# Mutating a nanobody against a pyridoxamine 5'-phosphate oxidase putative domain

The starting design is a 122-residue nanobody that settles into no reliable position on its target, a pyridoxamine 5'-phosphate oxidase putative domain-containing protein from an Anaerolineaceae bacterium. All structures and binding effects here are predicted by computation, not measured in a laboratory.

Target sequence: MSQSLSNSSIQDSLKYINVETYRRSGDGVQTPVWFVSSGGVYFILTRGDSGKVKRLHHNQAMKVAPCKMDGEVIGDWFEAEGTFVESEESVKAIKGLFDEKYGPLSRITNLFSRLQRKKRVFIKVTPKKL

Starting nanobody: QVQLQESGGGLVQAGGSLRLSCAASGTSYSIISMGWYRQAPGKERELVAGIFNGRIIIYADSVKGRFTISRDNAKNTVYLQMNSLKPEDTAVYYCAVLVTNAKYPDLYQEYWGQGTQVTVSS

This is the structural model for those sequences.
Amino acid sequence: MSQSLSNSSIQDSLKYINVETYRRSGDGVQTPVWFVSSGGVYFILTRGDSGKVKRLHHNQAMKVAPCKMDGEVIGDWFEAEGTFVESEESVKAIKGLFDEKYGPLSRITNLFSRLQRKKRVFIKVTPKKL
Amino acid sequence: QVQLQESGGGLVQAGGSLRLSCAASGTSYSIISMGWYRQAPGKERELVAGIFNGRIIIYADSVKGRFTISRDNAKNTVYLQMNSLKPEDTAVYYCAVLVTNAKYPDLYQEYWGQGTQVTVSS
Repeated sequence: MSQSLSNSSIQDSLKYINVETYRRSGDGVQTPVWFVSSGGVYFILTRGDSGKVKRLHHNQAMKVAPCKMDGEVIGDWFEAEGTFVESEESVKAIKGLFDEKYGPLSRITNLFSRLQRKKRVFIKVTPKKL
Repeated sequence: QVQLQESGGGLVQAGGSLRLSCAASGTSYSIISMGWYRQAPGKERELVAGIFNGRIIIYADSVKGRFTISRDNAKNTVYLQMNSLKPEDTAVYYCAVLVTNAKYPDLYQEYWGQGTQVTVSS
């Protein structure tokens, strides 16, 4: 099966995806993140002050692949666009998906973020059609 | 892989004391949180006490003043001194550690102990 014919078929049972976001120079930066899948799209959770958030503000283009915690890619890359989840109702719903998937770890990281006053953001990852 | 070795649970009468211990080994990752969680039958697992980022200590409201968490950094070991125990403290107590990789510090991996039963009789 050709890799170019596959769309975004990352199983939700996996814990991590690697996302590539781009500097203004065009250089790609790959980082592994938590994700959930719903309705043909993905959502990722990251800190609001991260480099990937800064890069996505300049360029919504991204590539995505399933990976291990250390970033080792274990499947095919596909192109996508990343947009920020801003409405309070959407944030609450997506946070619920992360709490369900990651359970106690999500609760620990929520507490850790509150104690450090670090804001976290959700990014909607929409696969591009080919 | 992180290995967690728990000890100190058991049966005690109300008003008594127990000390839980949990030693973490086998990781090349940095430990950023060590703590104790408990789960009573029919309830969700809850934080009892935790040491976060090596500095911040949090207690559940129900245990403040009775339980004391401490750690020995040289041994990567966390302790929970449980005094003035009540029947409602009866639960399985789980040690948990949260680690991160220096290359990807925004990702966390949790490891849980097998749990130890604490039973407080009236």

Residues are numbered sequentially along each chain, without an antibody numbering scheme. Each design is made from, and compared with, the best one so far, called the parent.

## D106→E + E110→L

With D106→E + E110→L in CDR3, predicted binding is greatly improved, and this design becomes the parent. The nanobody now has a defined pose. Its E106 forms a salt bridge with target K52 and hydrogen bonds to target T46 and the R47 backbone. Its L110 rests against target P104 and L105, a nonpolar helical patch that plausibly suits leucine better than glutamate. This design alone cannot divide the credit.

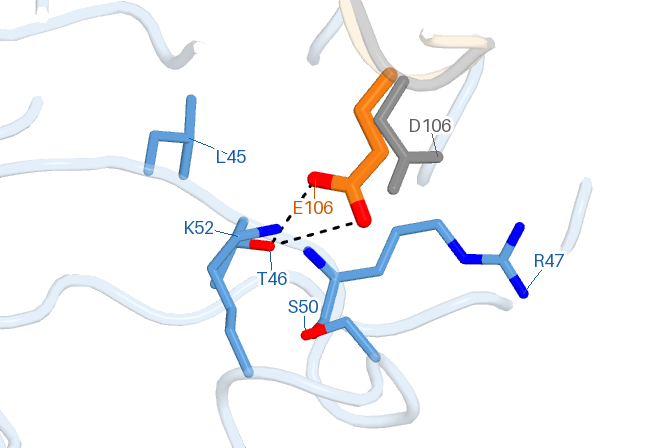
D106→E near target T46, R47 and K52, with the old side chain gray, the new one orange and target residues blue. Only one of the repeated predictions is pictured each time, with dashes for its possible hydrogen bonds; a bond that most other predictions lack is treated as absent in the text.

## I32→T

I32→T in CDR1 is expected to reduce affinity sharply, so the parent stays. Isoleucine lies against target F112, which the smaller, more polar threonine only grazes. Binder L98 also loses target I108, while binder Y29 gains target M69. The aromatic ring of F112 probably needs a hydrophobic partner.

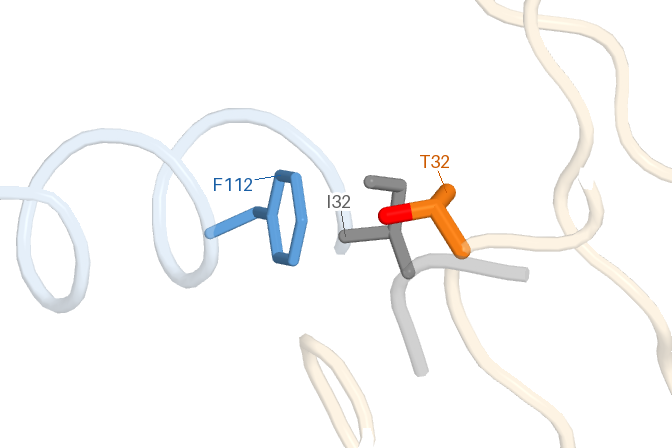
I32→T beside target F112.

## F52→Y

Predicted binding is greatly reduced by F52→Y in CDR2, and the mutation is dropped. Phenylalanine spans target I108, L111, F112 and L115 along a helix, whereas tyrosine keeps only L111 and L115. The added hydroxyl may be hard to accommodate on this close-fitting, oily surface.

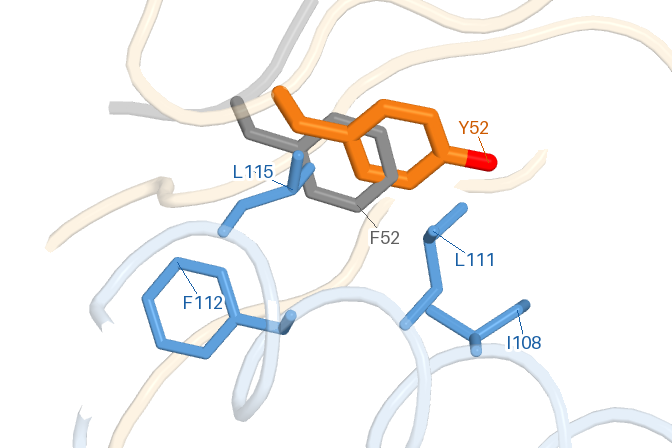
F52→Y among target I108, L111, F112 and L115.

## L110→N

L110→N strongly reduces predicted binding, so leucine is kept. With polar asparagine replacing the side chain that covers target P104 and L105, the nanobody no longer docks convincingly. Binder E106 is still present, which suggests that the leucine was central to the earlier gain.

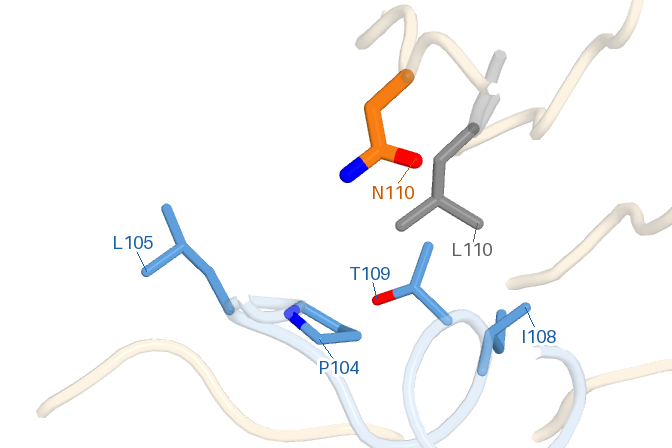
L110→N near target P104, L105 and I108.

## E106→D + Q109→T

Predicted binding is essentially unchanged by E106→D + Q109→T, and the parent is retained. The shorter aspartate loses the hydrogen bonds to target T46 and R47, but still touches R47 and pairs with K52. Binder Q109 leans on target M69, while threonine only brushes M69 and L105. Unless the mutations offset each other, those hydrogen bonds and the M69 contact appear dispensable.

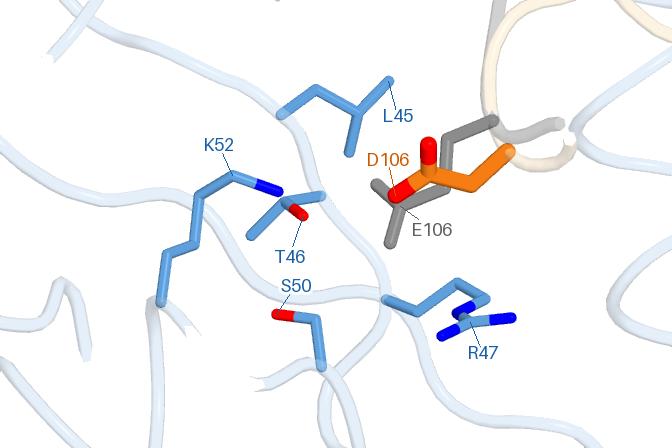
E106→D near target T46, R47 and K52.

## L107→I + Y108→W

Together, L107→I + Y108→W in CDR3 are expected to reduce affinity greatly, and neither is kept. Isoleucine holds target Y16, P32, V33 and M69 but loses W34. Tryptophan meets target W34, T109 and F112, as tyrosine does. Elsewhere, binder Y29 gains target M69, but binder I32, F52 and L98 lose target F112, L115 and I108, respectively. The new shapes may disturb the fit along the helix, though neither mutation can be blamed alone.

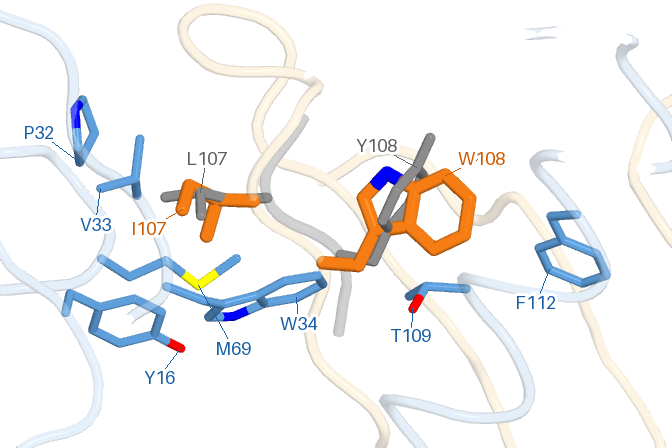
L107→I + Y108→W near target Y16, P32, W34, M69 and F112.

## L107→M

L107→M improves predicted binding, giving a new parent. Methionine keeps target Y16, P32, V33 and M69 and gives up W34, while binder Y104 gains target T31. Its flexible, unbranched chain may let CDR3 settle better against the target's strands. Isoleucine had the same partners, so losing W34 is unlikely to explain the previous result by itself.

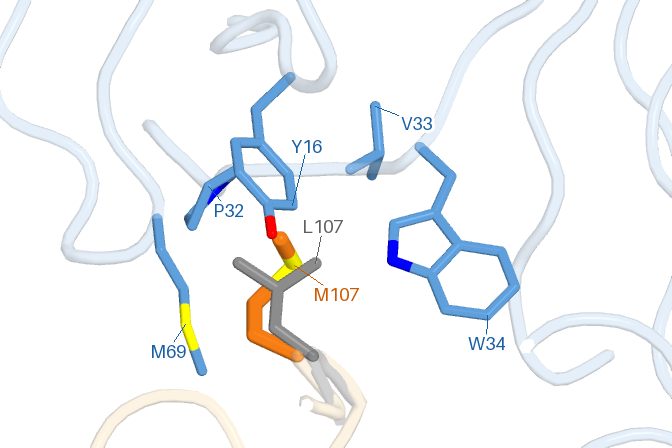
L107→M among target Y16, P32, V33, W34 and M69.

## S33→M

S33→M in CDR1 is expected to enhance affinity, and it is carried forward. Serine scarcely reaches target I108, whereas methionine makes firm contact. The longer, nonpolar side chain probably fills space beside this hydrophobic residue.

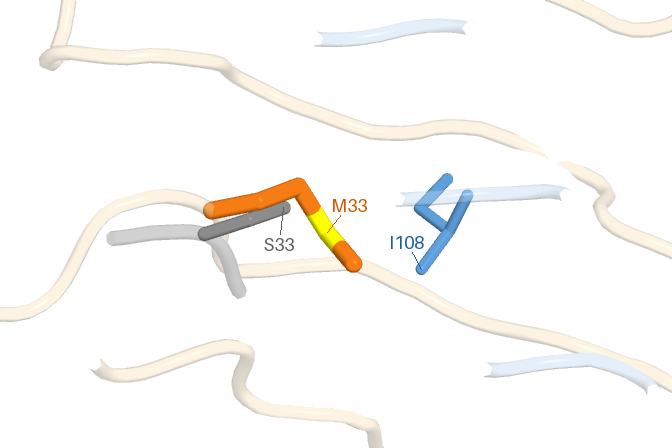
S33→M beside target I108.

## I32→V + F52→M

With I32→V + F52→M, predicted binding is reduced, so the parent stands. Valine still meets target F112. Methionine retains target F112 and L115 but misses I108 and L111, and binder L47 and I56 lose target I108 and L115, respectively. Thinner coverage of the helix is a likely cause, although the mutations are not separated.

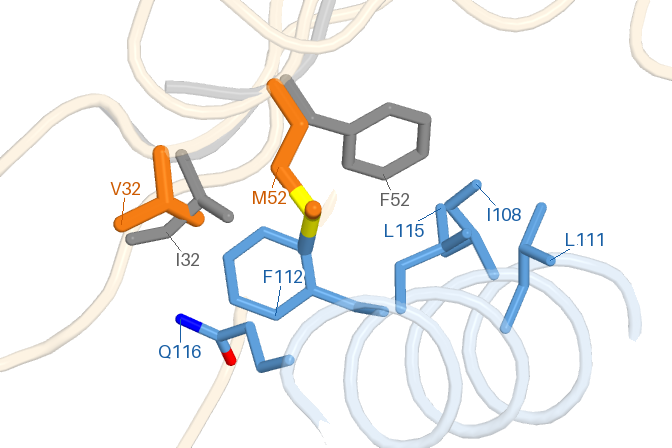
I32→V + F52→M near target I108, L111, F112 and L115.

## Q109→E + L110→D

A large reduction in predicted binding follows Q109→E + L110→D, and both are discarded. Binder E109 keeps target M69 and adds a hydrogen bond to Y16. Binder D110 forms a salt bridge with target K15 and touches L105, but leaves P104. Binder I32, M33 and F52 lose helix contacts, while Y29, Y37 and I58 gain contacts. The new polar bonds apparently cannot make up for the disrupted hydrophobic fit.

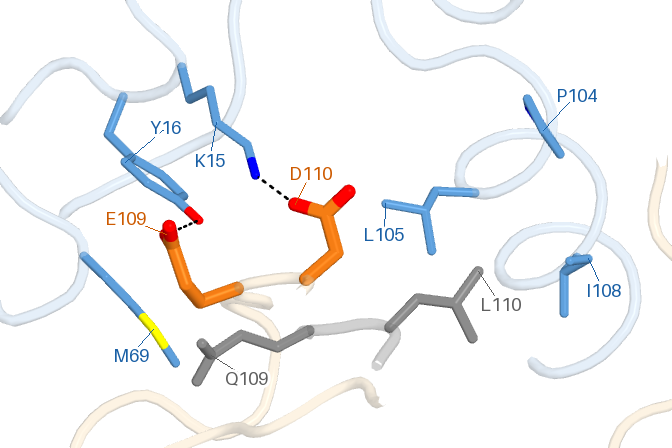
Q109→E + L110→D near target K15, Y16, M69, P104 and L105.

## L110→F

L110→F is expected to reduce affinity substantially, leaving the parent in place. Phenylalanine keeps target P104 and L105 and also reaches I108, but binder L47 loses target I108 and binder L98 loses target T109. The larger ring may displace these neighbours, suggesting that size matters here as well as hydrophobicity.

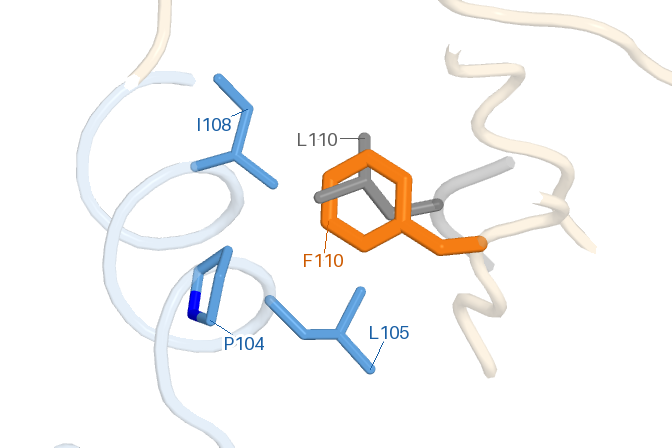
L110→F against target P104, L105 and I108.

## Y29→F + I58→L

Y29→F + I58→L leave predicted binding about the same and are not adopted. In CDR1, tyrosine has no lasting target contact, and phenylalanine only skims target M69. In CDR2, leucine adds target L111 to the L115 contact that isoleucine makes. Both positions seem to tolerate these conservative swaps.

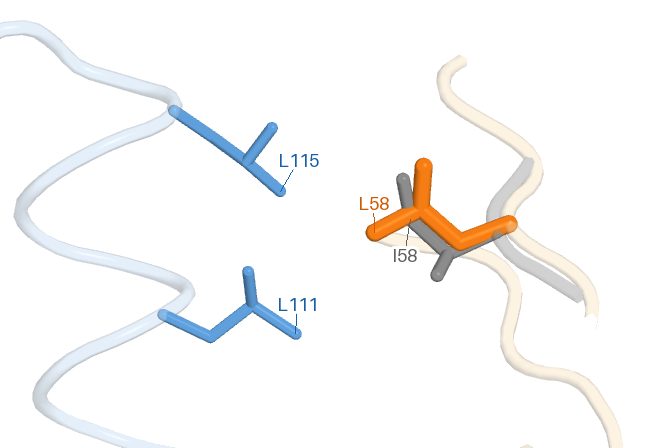
I58→L beside target L111 and L115.

## Y104→W

For Y104→W in CDR3, predicted binding is effectively unchanged, so tyrosine stays. Both rings lie against target T31, P32 and D70, and tryptophan adds a hydrogen bond to the D70 backbone. That bond may simply replace one to water, bringing little net benefit.

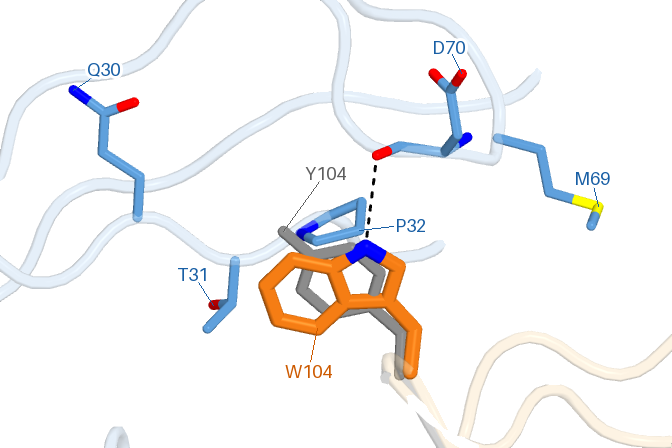
Y104→W near target T31, P32 and D70.

## Y108→R

Y108→R reduces predicted binding and is set aside. Arginine touches target T109 and F112 just as tyrosine does, and the only loss is between binder L98 and target T109. The contacts explain little, though a flexible, charged chain may fit here less well than tyrosine's ring.

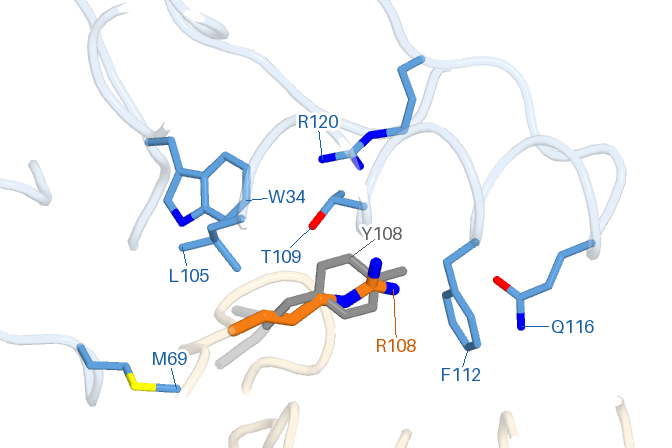
Y108→R near target T109, F112 and R120.

## F52→W

Predicted binding is sharply reduced with F52→W, so phenylalanine remains. Tryptophan still covers target I108, L111, F112 and L115, but its neighbours rearrange. Binder Y37 and L110 gain target I108 as binder L47 loses it, and binder I56 loses target L115. The bulkier ring probably distorts a close fit despite keeping the same partners.

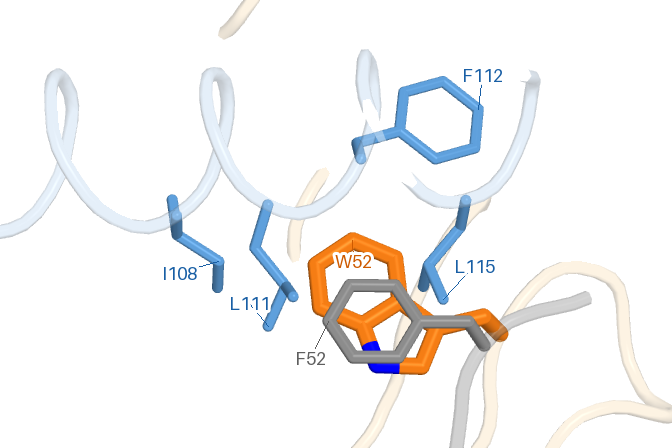
F52→W among target I108, L111, F112 and L115.

## What this target wants from a binder

The best design carries S33→M + D106→E + L107→M + E110→L. Its predicted binding is greatly improved over the start, and its interface is modelled with confidence.

Final nanobody: QVQLQESGGGLVQAGGSLRLSCAASGTSYSIIMMGWYRQAPGKERELVAGIFNGRIIIYADSVKGRFTISRDNAKNTVYLQMNSLKPEDTAVYYCAVLVTNAKYPEMYQLYWGQGTQVTVSS

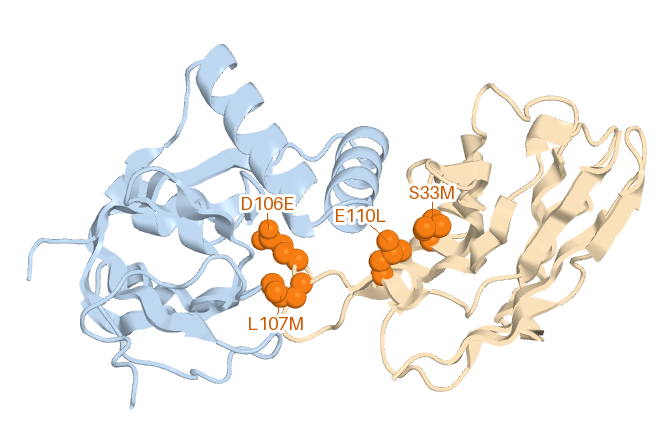
The final complex, with the target pale blue, the nanobody pale orange and side chains that differ from the start as orange spheres.

The predictions favor closely fitted hydrophobic side chains along the target's helical surface from P104 to L115. On the binder, that means leucine at 110 against target P104 and L105, phenylalanine at 52 across target I108, L111, F112 and L115, isoleucine at 32 against target F112, and methionine at 33 against target I108. Binder L47, I56, I58, L98 and W112 complete this face, and tyrosine is the preferred residue tried at 108, beside target T109 and F112.

Toward the target's strands, the predictions favor methionine at binder 107, against target Y16, P32, V33 and M69. Either tyrosine or tryptophan serves at 104. An acid at 106 pairs with target K52, although no uncharged residue is tested there.

They disfavor polar replacements at binder 32, 52 and 110, arginine at 108, and larger rings at 52 and 110. An extra hydrogen bond or salt bridge does not ensure better predicted affinity, so judge each mutation also by whether its neighbours keep their hold on the helix.